User: Here is a nanobody and its target, an HPr family phosphocarrier protein from a Planctomycetota bacterium.

Target: MSEPDSDSGNCAEAEVEVVNSQGLHARPAHQVVVTSNRFPCSVFVMKDDLEVDAKSIMSLMMLAAEKGVMLKVRAEGAQATEAVDAVVELFKRGFDE

Starting nanobody: QVQLQESGGGLVEAGGSLRLSCLGSGLTSGLSLMGWFRQAPGKEREFVASISRSNGRTNYADSVKGRFTISRDNAKNTVYLQMSSLKPEDTAVYYCAGHSLSLGDVWGQGTQVTVSS

Computed backbone of the complex, before any changes:
Amino acid sequence: MSEPDSDSGNCAEAEVEVVNSQGLHARPAHQVVVTSNRFPCSVFVMKDDLEVDAKSIMSLMMLAAEKGVMLKVRAEGAQATEAVDAVVELFKRGFDE
Amino acid sequence: QVQLQESGGGLVEAGGSLRLSCLGSGLTSGLSLMGWFRQAPGKEREFVASISRSNGRTNYADSVKGRFTISRDNAKNTVYLQMSSLKPEDTAVYYCAGHSLSLGDVWGQGTQVTVSS
């Protein structure tokens, strides 16, 4: 039983770039929601100073994140690292578009 | 319960202007983002403009930048969309929208905007 990082291990974050040509429109936003909902933690996406709930298609679309925009993905709670990694992979694949 | 009620839609000639209003009841419950979406017949609902409660930051879809302005009147619990230089392509049902962690996604009923050529 070893828990040296447990008090800090419920948070994760990473930066991503929007690489698909149409940006974070309804279809990619839905993919982020579906992926985020696999995890019990809270998941967020931030553009500049605006942080939105990654489990809400409405709030993700309100970012107006176009191709080339840099975003931060952040998670808090159980499986935070796994959630961030999964969402980052979606962005890296350009939502397969 | 939070409800969003739009007003101000109608028929307008191309090049004209309209101001949409969205009155929120229960906005004191903390919707963190407010904004406007639109949906033309046969098309997906698309983002138009948003405003953040915490810092007033606005975002716009590229198709409306420079023509539409979103604003908020905190005293009236109302969000506005000032639309100018309207084009036939702006014809759609416009929905007021809001989100918070506690309330989730909240949509208005929609108001029709028709821009004649």

How does it sit?

Reply: Every structure and binding effect here is predicted, and none is measured. Numbering is sequential along each chain, with no antibody scheme.

The binder's framework residues Phe37, Phe47 and Trp107 cover a helical patch formed by the target's Met58, Met61 and Met62. CDR1 and CDR2 reach toward the target's Lys47, Asp48 and Leu50, while CDR3 meets its Phe44, Asp53 and Ser56. Each mutant is built on the best design so far and compared with it, and its swaps are kept only if it does better.

User: Tell me if S52K, N55D and D105N compromise binding.

Reply: Yes, severely, by prediction. In CDR2, Lys52 gains a salt bridge to the target's Asp49, but Asp55 puts a like charge beside it. In CDR3, Asn105 keeps the old hydrogen bond to the target's Ser56. The binder's Asn59 and His99 lose hydrogen bonds, which may add to the cost.

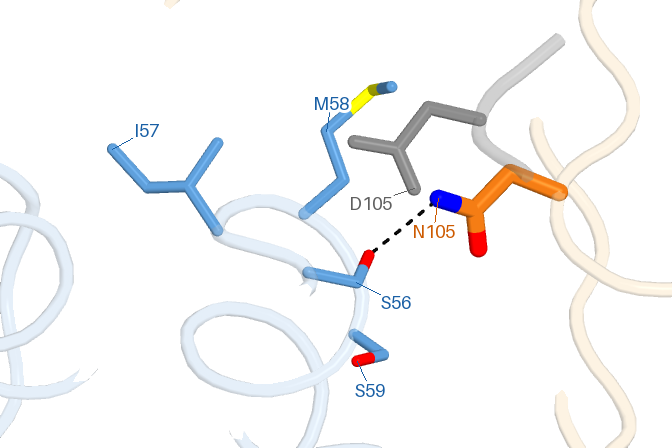
D105N near the target's Ser56 and Met58, with the old side chain gray, the new one orange and target residues blue. Dashes in these pictures mark polar contacts in a single prediction; the text counts only contacts that most of the models share.

User: What's the effect of A97I, L101F and D105N?

Reply: Negative, and strongly so in the prediction. Originally, CDR3's Ala97 and Asp105 lie against the target's Met58, and Leu101 against its Phe44 and Asp53. The mutant has no reliable modelled placement, so crowding by the larger side chains is only a guess.

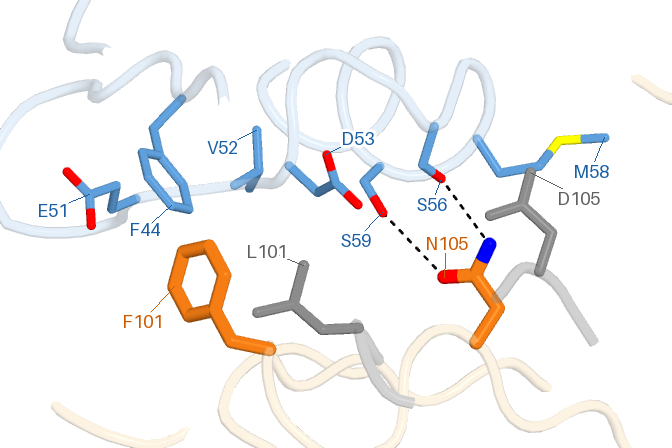
D105N and L101F with the target's Phe44, Asp53, Ser56 and Met58.

User: Are S50Y and A97D likely to make the binder stickier?

Reply: No, it is predicted to be less sticky. CDR2's Tyr50 reaches the target's Leu50 but gives up serine's hydrogen bond to the target's Met62 backbone. Asp97 sets a charge against the target's greasy Met58, probably a poor match. The binder's Arg57 also loses its salt bridge to the target's Asp48.

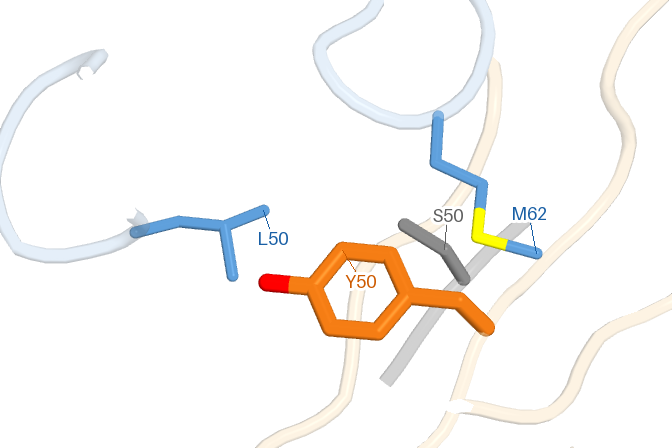
S50Y beside the target's Leu50 and Met62.

User: How would D105R and V106E change engagement with the target?

Reply: They are expected to weaken it greatly. The binder's Asp105 hydrogen-bonds to the target's Ser56, and its Val106 grazes the target's Met58. Long, charged replacements may fit badly there, but no dependable pose emerges to show it.

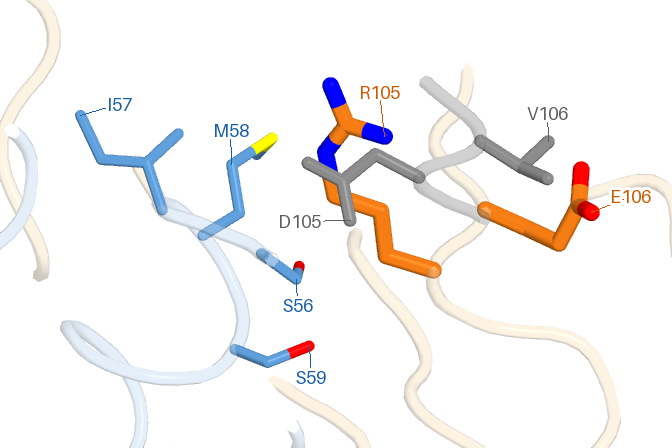
D105R and V106E near the target's Ser56 and Met58.

User: Do L33I, M34T and S52A weaken or strengthen the grip?

Reply: They strengthen the predicted grip, making this the best design so far. CDR1's Ile33 keeps leucine's contact with the target's Leu50 and Met62 but leaves its Val52 and Ser59. Like their predecessors, Thr34 and Ala52 only brush the target's Met62 and Leu50, respectively. The contacts don't explain the gain.

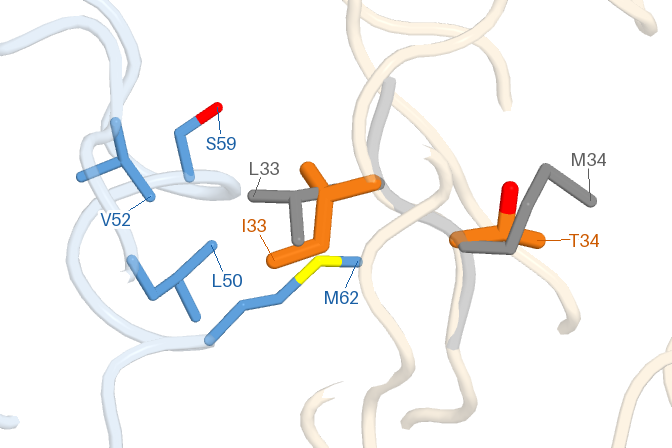
L33I and M34T with the target's Leu50, Val52, Ser59 and Met62.

User: Tell me if T28A and S32K compromise binding.

Reply: They don't; predicted binding strengthens, and this becomes the best design so far. Neither CDR1 position had a lasting contact. Ala28 still has none, while Lys32 skims the target's Leu50, and the binder's Leu101 now reaches the target's Glu51. Lysine may suit this acidic neighborhood, though it forms no salt bridge.

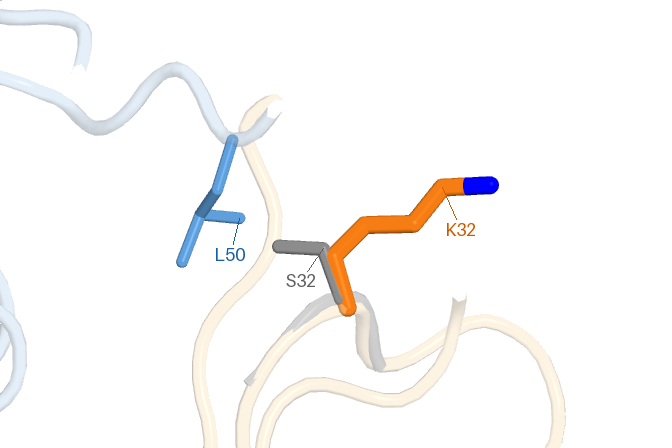
S32K near the target's Leu50, with the old binder laid onto the new pose.

User: What's the effect of N55R and L101F?

Reply: Negative, with a large predicted loss. Arg55 turns a faint contact with the target's Asp49 into a salt bridge. Phe101, however, keeps only the target's Phe44 and Asp53, losing its Glu51 and Val52. A rigid ring may follow this strand less well than leucine.

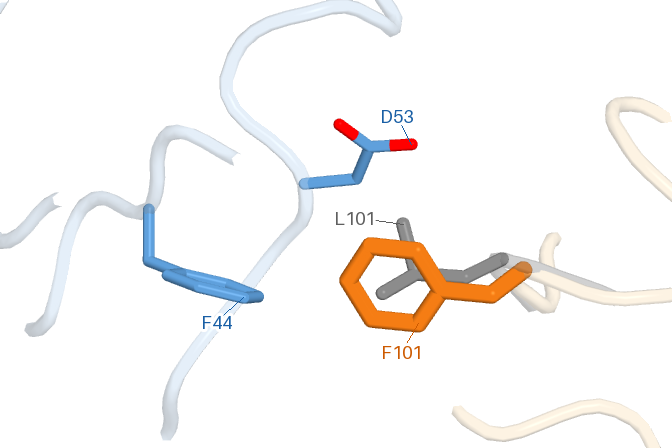
L101F with the target's Phe44 and Asp53, the old binder laid onto the new pose.

User: Are S50Y and N59E likely to make it stickier?

Reply: No, far less sticky, as modelled. Glu59 replaces a hydrogen bond to the target's Lys47 with a salt bridge, but leaves the target's Ala64. Tyr50 again forfeits the backbone hydrogen bond, and the binder's Arg57 and Lys65 lose their salt bridges. Tyrosine's bulk may shift the binder.

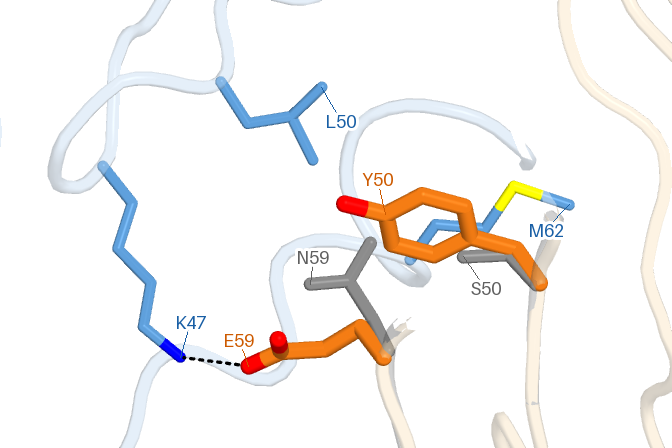
N59E and S50Y with the target's Lys47, Leu50 and Met62, the old binder laid onto the new pose.

User: How would S50V and D105F change engagement?

Reply: Predicted engagement weakens sharply, and the mutant cannot be placed with confidence. The binder's Ser50 and Asp105 hydrogen-bond to the target's Met62 backbone and Ser56, respectively. Neither nonpolar replacement can do that, which is a plausible cause.

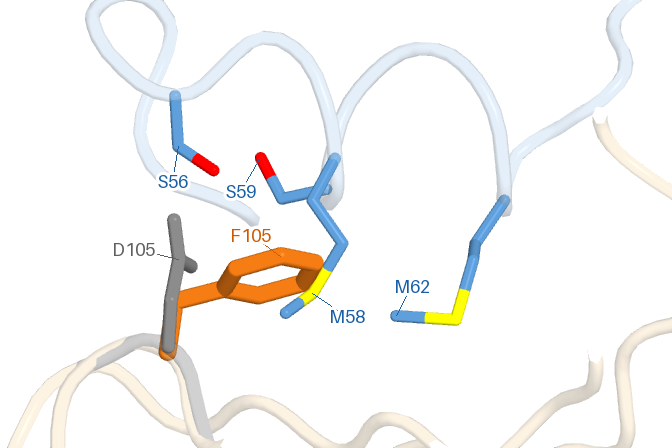
D105F near the target's Ser56 and Met58, with the mutant laid onto the earlier design's pose.

User: Do G98A, L101N and D105P weaken or strengthen the grip?

Reply: They weaken the computed grip greatly, leaving no trustworthy pose. CDR3's Gly98 sits lightly by the target's Met58 and Met62. Alanine there and proline at 105 may restrict the loop, while Asn101 removes a hydrophobic partner for the target's Phe44 and Val52.

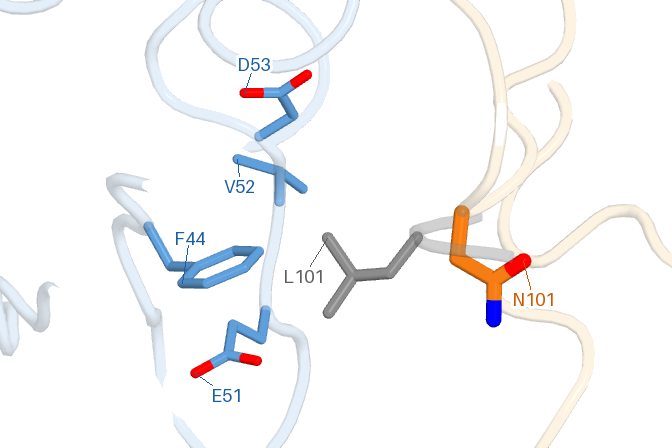
L101N with the target's Phe44, Glu51, Val52 and Asp53.

User: Tell me if S50E, N59D and L101N compromise binding.

Reply: Yes, predicted binding falls steeply, and the placement is uncertain. Neutral hydrogen-bonding residues by the target's Met62 and Lys47 become acids, and the binder again loses its hydrophobic Leu101. Burying charge beside methionine could be costly.

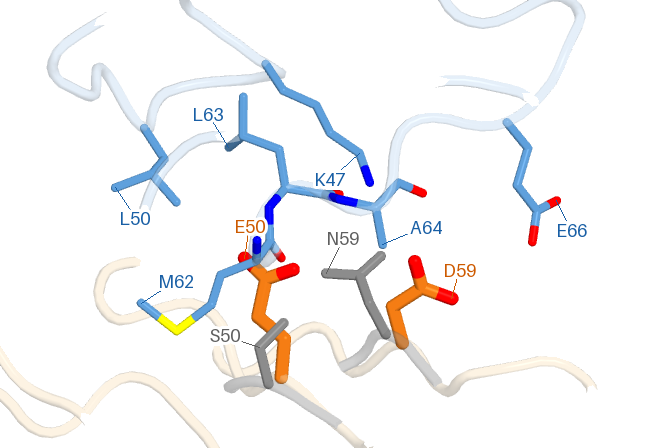
N59D and S50E near the target's Lys47 and Met62, with the mutant laid onto the earlier design's pose.

User: What's the effect of N59V, H99K and L101R?

Reply: Negative, by a wide predicted margin. Lys99 forms a salt bridge with the target's Asp53 but loses histidine's fit against its Val52 and Ser59. Val59 cannot hydrogen-bond to the target's Lys47, and Arg101 holds no stable contact. The new charge pair apparently cannot make up for the losses.

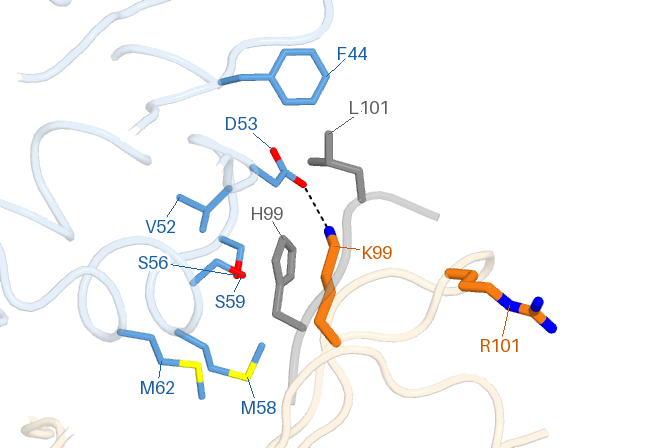
H99K and L101R near the target's Phe44, Val52 and Asp53.

User: Are G98R and H99F likely to make it stickier?

Reply: No, it is expected to be much less sticky. Arg98 merely grazes the target's Met58. Phe99 touches the target's Asp53 but lacks histidine's hydrogen bond to its backbone. The binder's Leu101 also leaves the target's Phe44, Glu51 and Val52, suggesting that CDR3 is displaced.

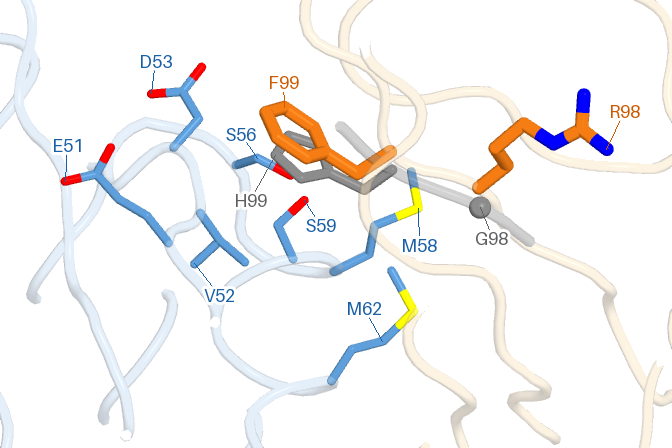
H99F and G98R near the target's Asp53, Met58 and Met62.

User: How would K32L and N59I change engagement?

Reply: They weaken it greatly in the prediction. Leu32 loses lysine's light touch on the target's Leu50. Ile59 meets that leucine but abandons the target's Lys47 and Ala64. The binder's Ser50 also loses its backbone hydrogen bond, so the added hydrophobic contact seems a poor trade.

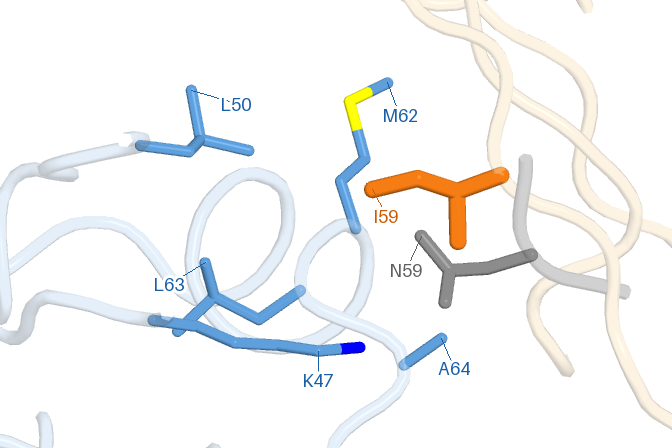
N59I with the target's Lys47, Leu50 and Ala64.

User: Do K32N, R57I and L103I weaken or strengthen the grip?

Reply: They weaken the predicted grip. Ile57 rests against the target's Asp49, giving up arginine's salt bridge to its Asp48. Asn32 loses touch with the target's Leu50, and CDR3 position 103 stays out of contact. Removing positive charge near an acidic loop may contribute.

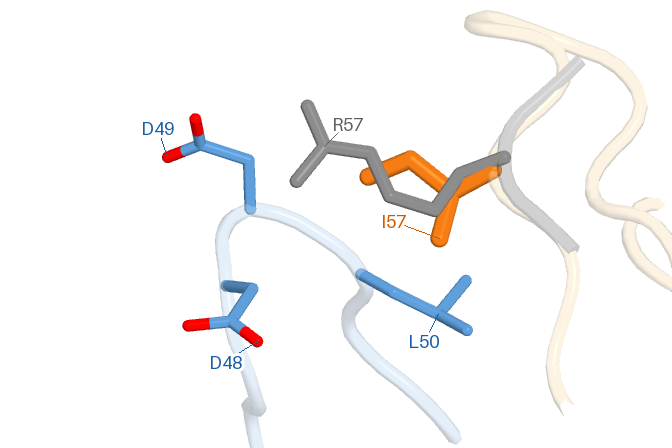
R57I near the target's Asp48 and Asp49, with the old binder laid onto the new pose.

User: Tell me if S54H, R57N and L101H compromise binding.

Reply: Yes, heavily, by prediction. CDR2's His54 and Asn57 make no lasting contacts, so the hydrogen bond to the target's Asp49 and the salt bridge to its Asp48 disappear. His101 retains only the target's Phe44. Both CDR2 and CDR3 appear to loosen.

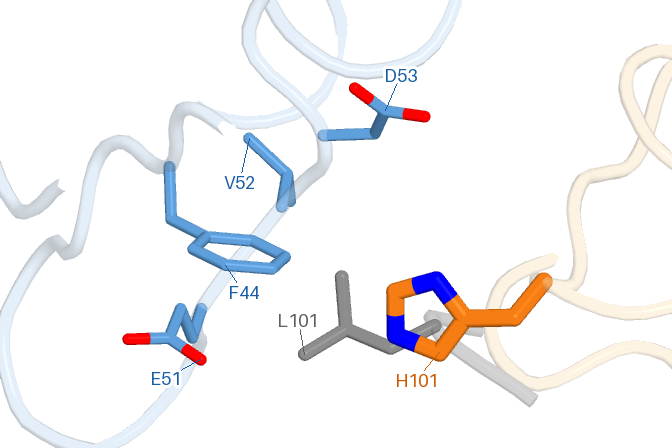
L101H with the target's Phe44, Glu51, Val52 and Asp53.

User: Which design is best overall, and what does this target want?

Reply: The best carries T28A, S32K, L33I, M34T and S52A. It is predicted to bind far better than the start, with a confidently modelled interface.

Final nanobody: QVQLQESGGGLVEAGGSLRLSCLGSGLASGLKITGWFRQAPGKEREFVASIARSNGRTNYADSVKGRFTISRDNAKNTVYLQMSSLKPEDTAVYYCAGHSLSLGDVWGQGTQVTVSS

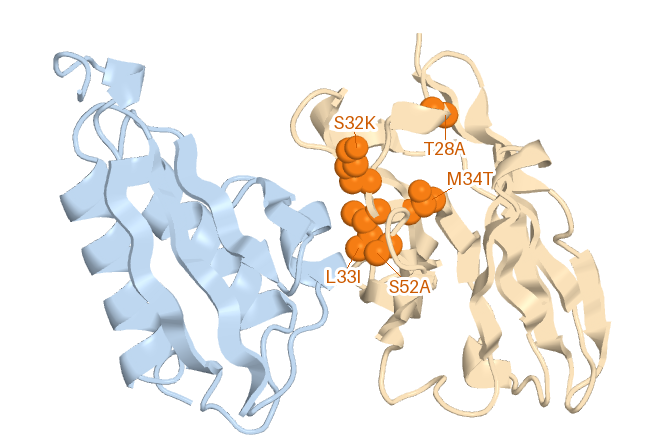
The final complex, with the target pale blue, the binder pale orange and side chains that differ from the start as orange spheres.

Because swaps come in groups, the lessons for single positions are inferences. The predictions favor hydrophobic cover for the target's methionine patch, supplied by the binder's Ile33 and Ala97 and its unvaried aromatics Phe37, Phe47 and Trp107. They also favor the binder's aliphatic Leu101 along the target's Phe44 and Val52.

Around that core, they favor compact hydrogen-bonding side chains: the binder's Ser50 to the target's Met62 backbone, Asn59 to Lys47, Ser54 to Asp49, His99 to the Asp53 backbone and Asp105 to Ser56. The binder's Arg57 and Lys65 supply positive charges for the target's Asp48 and Glu66.

The predictions favor modest changes in and around CDR1. They argue against adding bulk or charge at binder positions 50, 97 and 98, replacing its Leu101 with a ring or polar group, or giving up existing hydrogen bonds and close fit for a new salt bridge.